# Nanobody design against a Spirosoma LytTr domain protein

The target was a LytTr DNA-binding domain-containing protein from Spirosoma, possibly a single domain of it. The site lay mostly on strands, including the nonpolar Ile80, Val82, Leu90, Leu96 and Leu98, with polar residues such as Asn66, Asp83 and Ser100 alongside.

Target sequence: MITQAEEGAQLLIPAYRHIQDTQLITRLEGRGNYTAVFLKDKTYPLIVSRTLKFFEDQLTDFIRINKSTMINPRYINKVIKVDAKTVSLLLSDGVLKLTSRRRVADTLARLAN

Starting nanobody: QVQLVESGGGLVQAGGSLRLSCAASGSTFRILLMGWYRQAPGKQRDFLAVITSAGNPYYADSVKGRFTISRDNAKNTAYLQMNSLKVEDTAVYYCAARFVNDRNGSYWGQGTQVTVSS

Here is the predicted structure of the unmutated complex.
Amino acid sequence: MITQAEEGAQLLIPAYRHIQDTQLITRLEGRGNYTAVFLKDKTYPLIVSRTLKFFEDQLTDFIRINKSTMINPRYINKVIKVDAKTVSLLLSDGVLKLTSRRRVADTLARLAN
Amino acid sequence: QVQLVESGGGLVQAGGSLRLSCAASGSTFRILLMGWYRQAPGKQRDFLAVITSAGNPYYADSVKGRFTISRDNAKNTAYLQMNSLKVEDTAVYYCAARFVNDRNGSYWGQGTQVTVSS
Repeated sequence: MITQAEEGAQLLIPAYRHIQDTQLITRLEGRGNYTAVFLKDKTYPLIVSRTLKFFEDQLTDFIRINKSTMINPRYINKVIKVDAKTVSLLLSDGVLKLTSRRRVADTLARLAN
Repeated sequence: QVQLVESGGGLVQAGGSLRLSCAASGSTFRILLMGWYRQAPGKQRDFLAVITSAGNPYYADSVKGRFTISRDNAKNTAYLQMNSLKVEDTAVYYCAARFVNDRNGSYWGQGTQVTVSS
């Protein structure tokens, strides 16, 4: 009973050696074939040759807020409700990220817990 | 081309006030958020305030009560009224804007210097 989930976890090995504690990840940004992994107190992200989907399957406590962005909720400073279907998140480092319209309800529900 | 131009900076004595302006031009898209940041020498850029297109403001705790953000949608202009200024407010102040469906993130101005003397 060897599942794809175990193989997927092992396939994080190259990127994982640079990311020893996932709670140091502030956000992830997908760029097609690679993902930029932003870390607390680091100016430059780590570039990993994996799609954002790969990380989404592994980092279940993170919130995917749009097609290209996953957020660690620990680093959300403020929730900015522009209107009922338009929500932006202010991160602890001052970065603003827009939640896609279809993900607004789920994002707000996950932040309420 | 999108351009953000800050104005209204300068030298002011502690306890004084300044009003910064940021005019946005060159965009056909609606501006969702306009905001202000600052950066002192040797420090990271700090968030100060942001205002939605509906006029709802959000502030950093460090400036709440002293700074007021507003916007004039007809002029695509945001304002930062800064009262009770302290020497610690000395920095370059940057305007930022975020547009609907803009995947490139925020646009930034060149900055305006604010110097608060004791």

All structures, and every judgment that binding rose, fell or held, came from computation rather than measurement. Numbering runs sequentially along each chain, not by an antibody scheme. Each round mutated the best nanobody so far, called the reference, and was compared with it.

## Round 1: Leu32 to Val

Where Leu32 was changed to Val, predicted affinity was preserved. This CDR1 leucine had rested on target Val82 and Thr86. Valine kept only Val82, while binder Arg98 gained a hydrogen bond to the backbone of target Leu96. The starting design remained the reference.

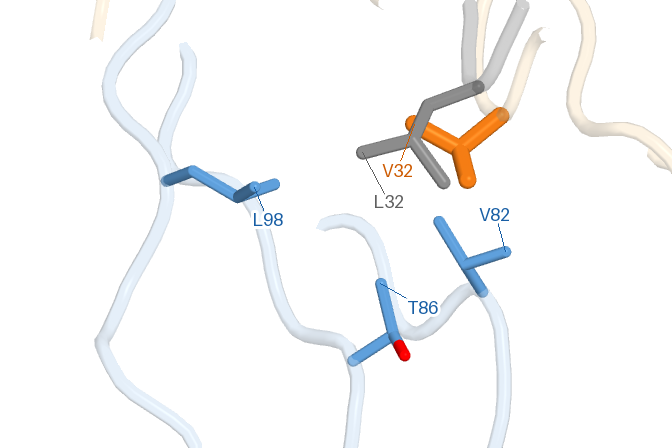
Leu32 to Val near target Val82, Thr86 and Leu98, with the old side chain gray, the new one orange and target residues blue. Each close-up shows one of several predicted models, with close polar atoms joined by dashes; only those that persist from model to model count as bonds in the text.

## Round 2: Arg98 to Leu

Predicted engagement by the Arg98 to Leu variant intensified. In CDR3, arginine had only grazed target Leu96 and Leu98, and leucine grazed both plus Ser88. With contacts so similar, the benefit may have come from removing a charge beside nonpolar side chains. This variant became the reference.

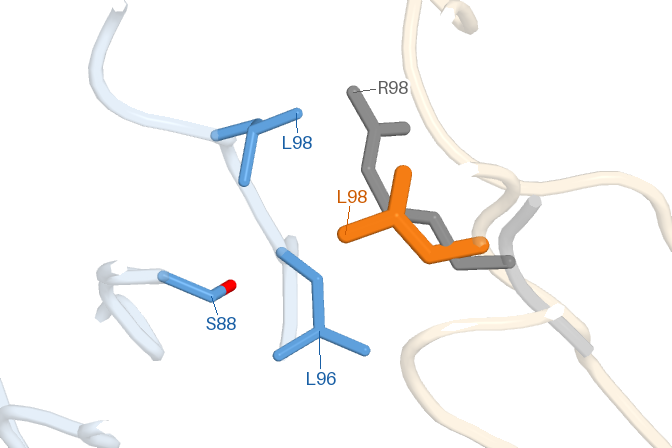
Arg98 to Leu near target Ser88, Leu96 and Leu98.

## Round 3: Tyr58 to Asp

For Tyr58 to Asp, the computed verdict was strongly unfavorable. The CDR2 tyrosine had lain against target Lys78 and Ile80, whereas aspartate yielded no reliable model of the complex. A short, charged side chain probably could not replace the ring's broad surface, even near a lysine. Tyr58 stayed.

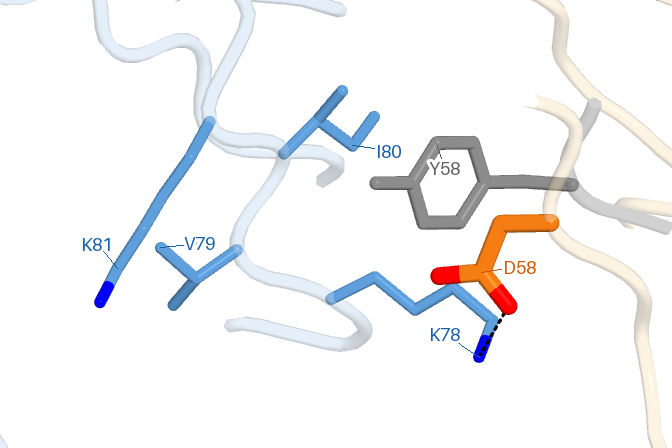
Tyr58 to Asp near target Lys78, Val79, Ile80 and Lys81.

## Round 4: Leu32 to Gln

With Leu32 changed to Gln, predicted affinity dropped. In the current reference, leucine touched target Thr86 and Leu98. Glutamine met Val82 instead, and framework Phe47 picked up target Gly94. A polar amide likely suited this largely nonpolar patch poorly, and it was not kept.

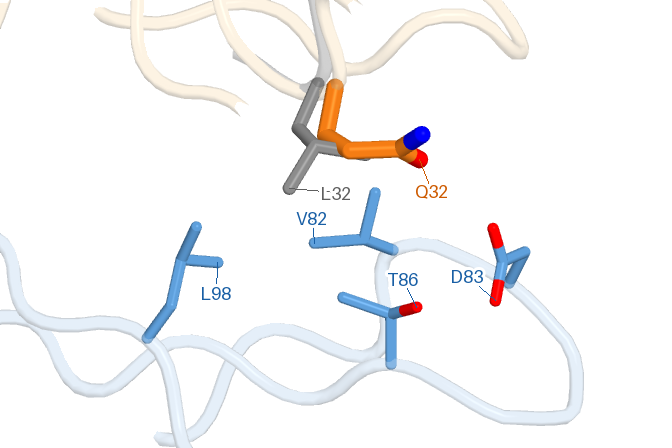
Leu32 to Gln near target Val82, Asp83, Thr86 and Leu98.

## Round 5: Leu32 to Phe

Modelled engagement by the Leu32 to Phe variant fell sharply. Leucine's fit against target Thr86 and Leu98 gave way to a complex that could not be placed with confidence. Phenylalanine is also nonpolar, so bulk or shape was the likelier problem. The reference was unchanged.

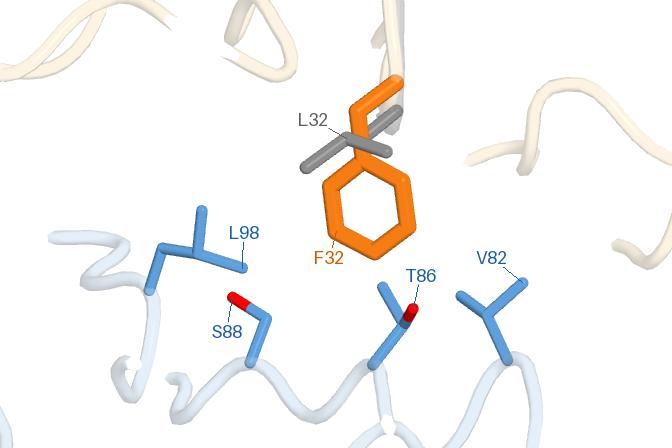
Leu32 to Phe near target Val82, Thr86, Ser88 and Leu98.

## Round 6: Leu33 to Phe

Looking at Leu33 to Phe, the predicted effect was highly unfavorable. This CDR1 leucine had sat against target Leu96, but no dependable binding arrangement emerged with phenylalanine. The rigid ring may have been too large for the space. Leu33 was retained.

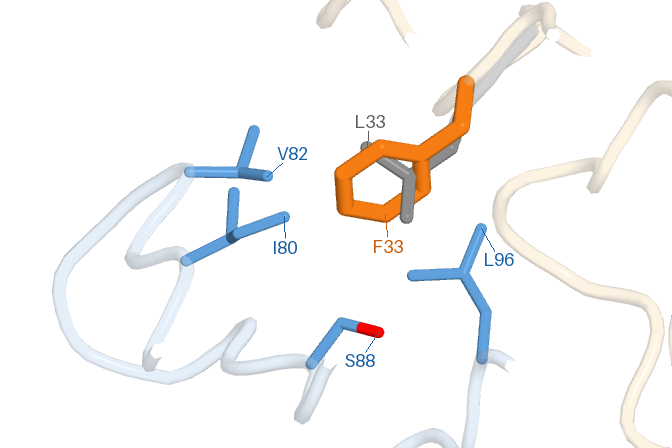
Leu33 to Phe near target Ile80, Val82, Ser88 and Leu96.

## Round 7: Arg103 to Tyr

Where Arg103 became Tyr, predicted affinity climbed. The CDR3 arginine had no consistent partner and, in the starting design, lay near the like charge of target Lys67. Tyrosine settled against target Asn66, Leu98 and Ser100, its ring and hydroxyl plausibly suiting that mixed surface. This became the reference.

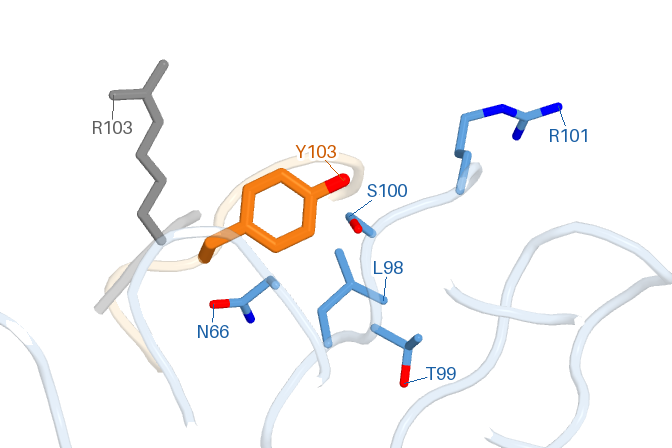
Arg103 to Tyr near target Asn66, Leu98, Thr99, Ser100 and Arg101.

## Round 8: Leu32 to Val, Phe99 to Tyr, Val100 to Ala

With Leu32 to Val, Phe99 to Tyr and Val100 to Ala together, computed engagement strengthened. Val32 kept leucine's contacts with target Val82 and Thr86 but lost Leu98. In CDR3, Tyr99 brushed target Leu98 as phenylalanine had, and Ala100 newly brushed it. Binder Arg30 also gained a salt bridge to target Asp83.

No single mutation could be credited, and Val32 alone had been neutral in an earlier background. All three entered the reference.

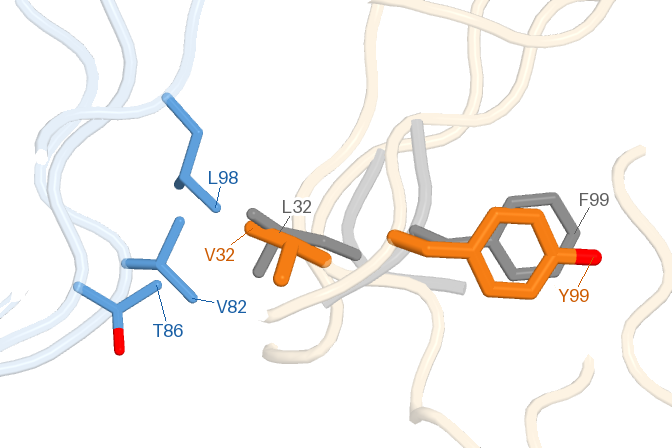
Leu32 to Val and Phe99 to Tyr, with target Val82, Thr86 and Leu98.

## Round 9: Asp102 to Val

For Asp102 to Val, the computed verdict was neutral. Both side chains at this CDR3 position only skimmed target Leu98, probably too lightly for their chemistry to matter. The reference kept Asp102.

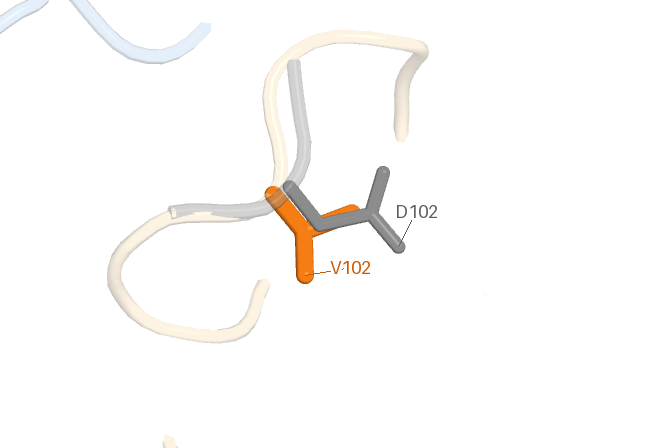
Asp102 to Val, with no target residue close enough to draw.

## Round 10: Asn56 to Ser

With Asn56 changed to Ser, predicted affinity held. Neither polar residue at this CDR2 position made lasting contact with the target, which likely explained the indifference. Asn56 stayed.

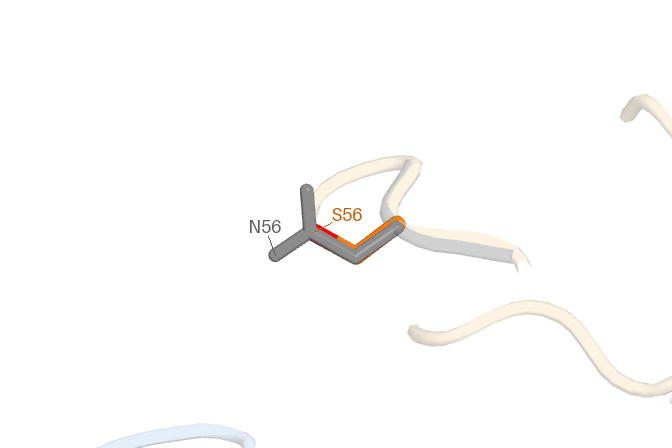
Asn56 to Ser, with no target residue within drawing range.

## Round 11: Leu33 to Trp

Predicted engagement by the Leu33 to Trp variant waned steeply. Leucine had touched both target Ile80 and Leu96, while tryptophan kept only Leu96. Binder Tyr58 shifted from target Leu90 to Ile80, and binder Phe47 and Val50 gained target Gly94 and Leu96, respectively. As with phenylalanine, the ring seemed too bulky, and the new contacts did not compensate. It was discarded.

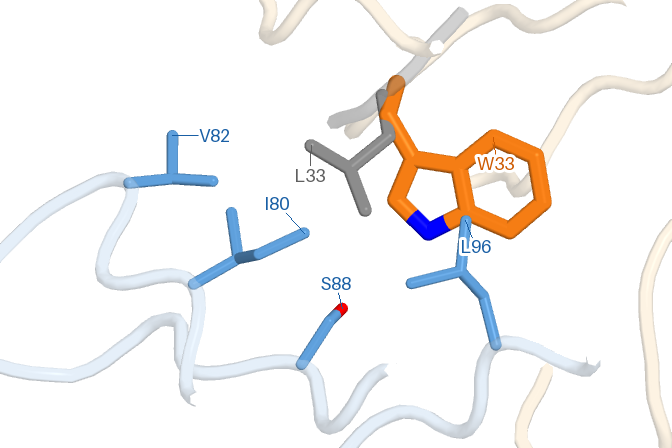
Leu33 to Trp near target Ile80, Val82, Ser88 and Leu96.

## Round 12: Tyr103 to Arg

Looking at Tyr103 to Arg, the modelled effect was strongly unfavorable. Arginine touched target Asn66 and made a backbone hydrogen bond with it, but gave up tyrosine's contacts with Leu98 and Ser100. Binder Tyr58 again moved from target Leu90 to Ile80. This reversal of round 7 supported the value of the ring, and Tyr103 stayed.

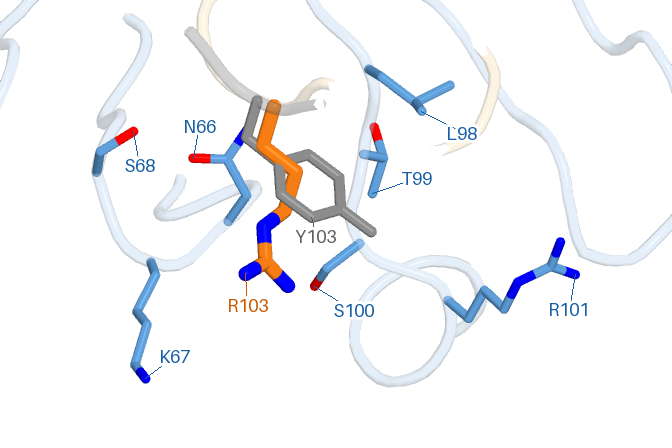
Tyr103 to Arg near target Asn66, Lys67, Ser68, Leu98, Thr99, Ser100 and Arg101.

## Round 13: Asn104 to Asp

Where Asn104 became Asp, predicted affinity was maintained. The CDR3 asparagine had lightly touched target Ser68 and Lys97, and aspartate grazed only Lys97. Its negative charge formed no salt bridge with that lysine, and the reference stood.

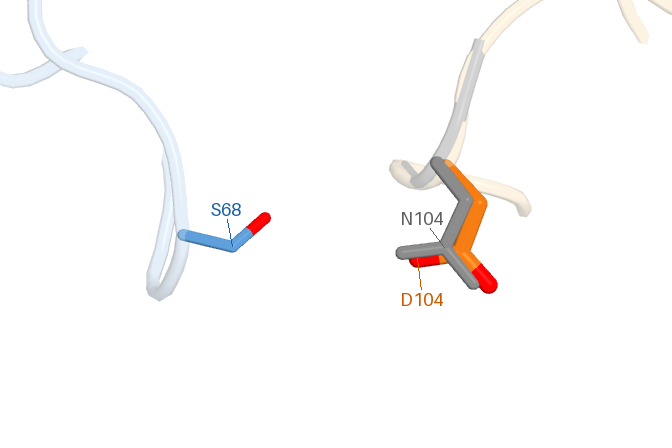
Asn104 to Asp near target Ser68.

## Round 14: Ser53 to Ile

Computed engagement by the Ser53 to Ile variant persisted essentially unchanged. Both CDR2 residues made only glancing contact with target Val82, so the extra nonpolar surface apparently went unused. Ser53 was retained.

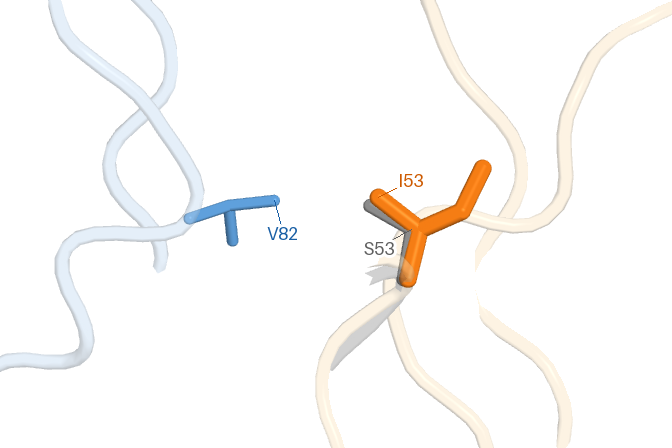
Ser53 to Ile near target Val82.

## Round 15: Thr52 to Ile, Asn101 to Arg, Gly105 to Val

For Thr52 to Ile, Asn101 to Arg and Gly105 to Val combined, the predicted verdict was unfavorable. In CDR2, Ile52 met target Val82 just as threonine had. In CDR3, binder Arg101 lost asparagine's faint contact with target Leu98, and Val105 grazed Leu96 but no longer Lys97.

Binder Leu33 lost target Ile80, Tyr58 traded Leu90 for Ile80, and binder Phe47 and Tyr103 gained target Gly94 and Lys67, respectively. The decline could not be assigned to one mutation, and none was kept.

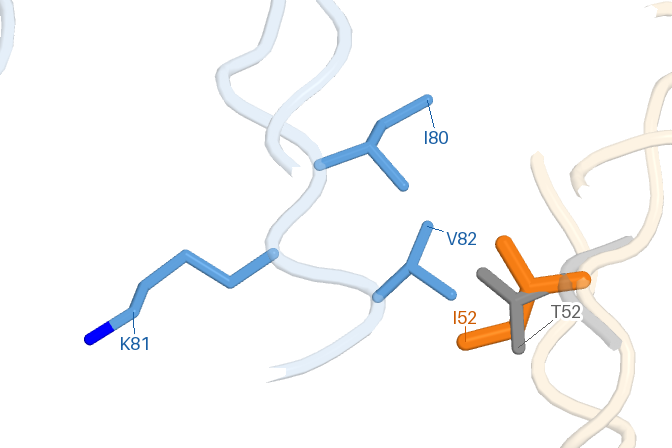
Thr52 to Ile near target Ile80, Lys81 and Val82.

## Round 16: Arg30 to Leu

With Arg30 changed to Leu, predicted affinity was preserved. The CDR1 arginine had formed a salt bridge with target Asp83 and a hydrogen bond to Thr86, while leucine made no stable contact. Those bonds seemed to add little, perhaps because water competed for them. The reference kept Arg30.

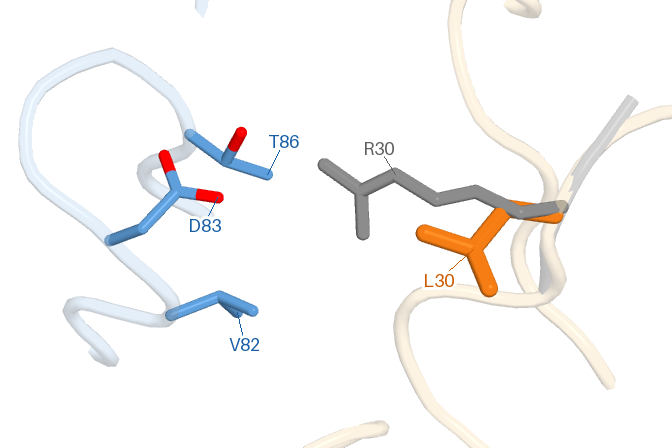
Arg30 to Leu near target Val82, Asp83 and Thr86.

## The resulting design

The best design came from round 8 and carried Leu32 to Val, Arg98 to Leu, Phe99 to Tyr, Val100 to Ala and Arg103 to Tyr. It was predicted to bind far better than the start, with a confidently modelled interface.

Final nanobody: QVQLVESGGGLVQAGGSLRLSCAASGSTFRIVLMGWYRQAPGKQRDFLAVITSAGNPYYADSVKGRFTISRDNAKNTAYLQMNSLKVEDTAVYYCAALYANDYNGSYWGQGTQVTVSS

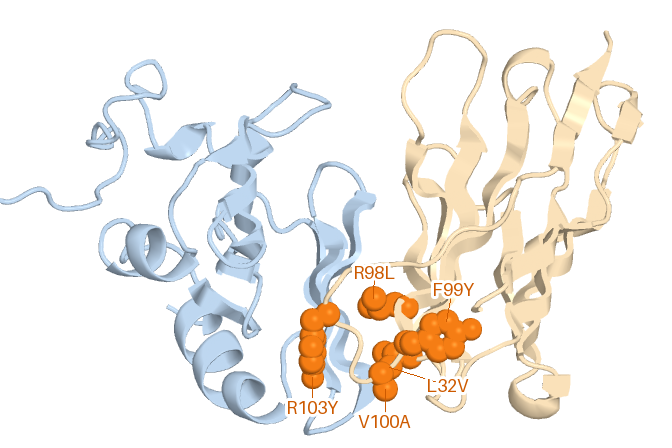
The whole final complex, with the target pale blue, the binder pale orange and side chains differing from the start as orange spheres.

## What the target wants from a binder

The predictions favored aliphatic side chains over the target's nonpolar strands: binder Val or Leu at 32 by target Val82 and Thr86, Leu33 against Ile80 and Leu96, and Leu98 against the target's own Leu98. They favored tyrosine at binder 58, against target Lys78 and Leu90, and at 103, against Asn66, Leu98 and Ser100. Binder Tyr37, Phe47 and Thr52 also contacted target Gly94, Leu90 and Val82, respectively, but were never tested individually.

The predictions argued against aromatic rings at binder positions 32 and 33, glutamine at 32, aspartate at 58, and arginine at 98 or 103. Positions 30, 53, 56, 102 and 104 each tolerated the one substitution tried, suggesting that well-fitted packing mattered more here than a salt bridge or glancing contacts.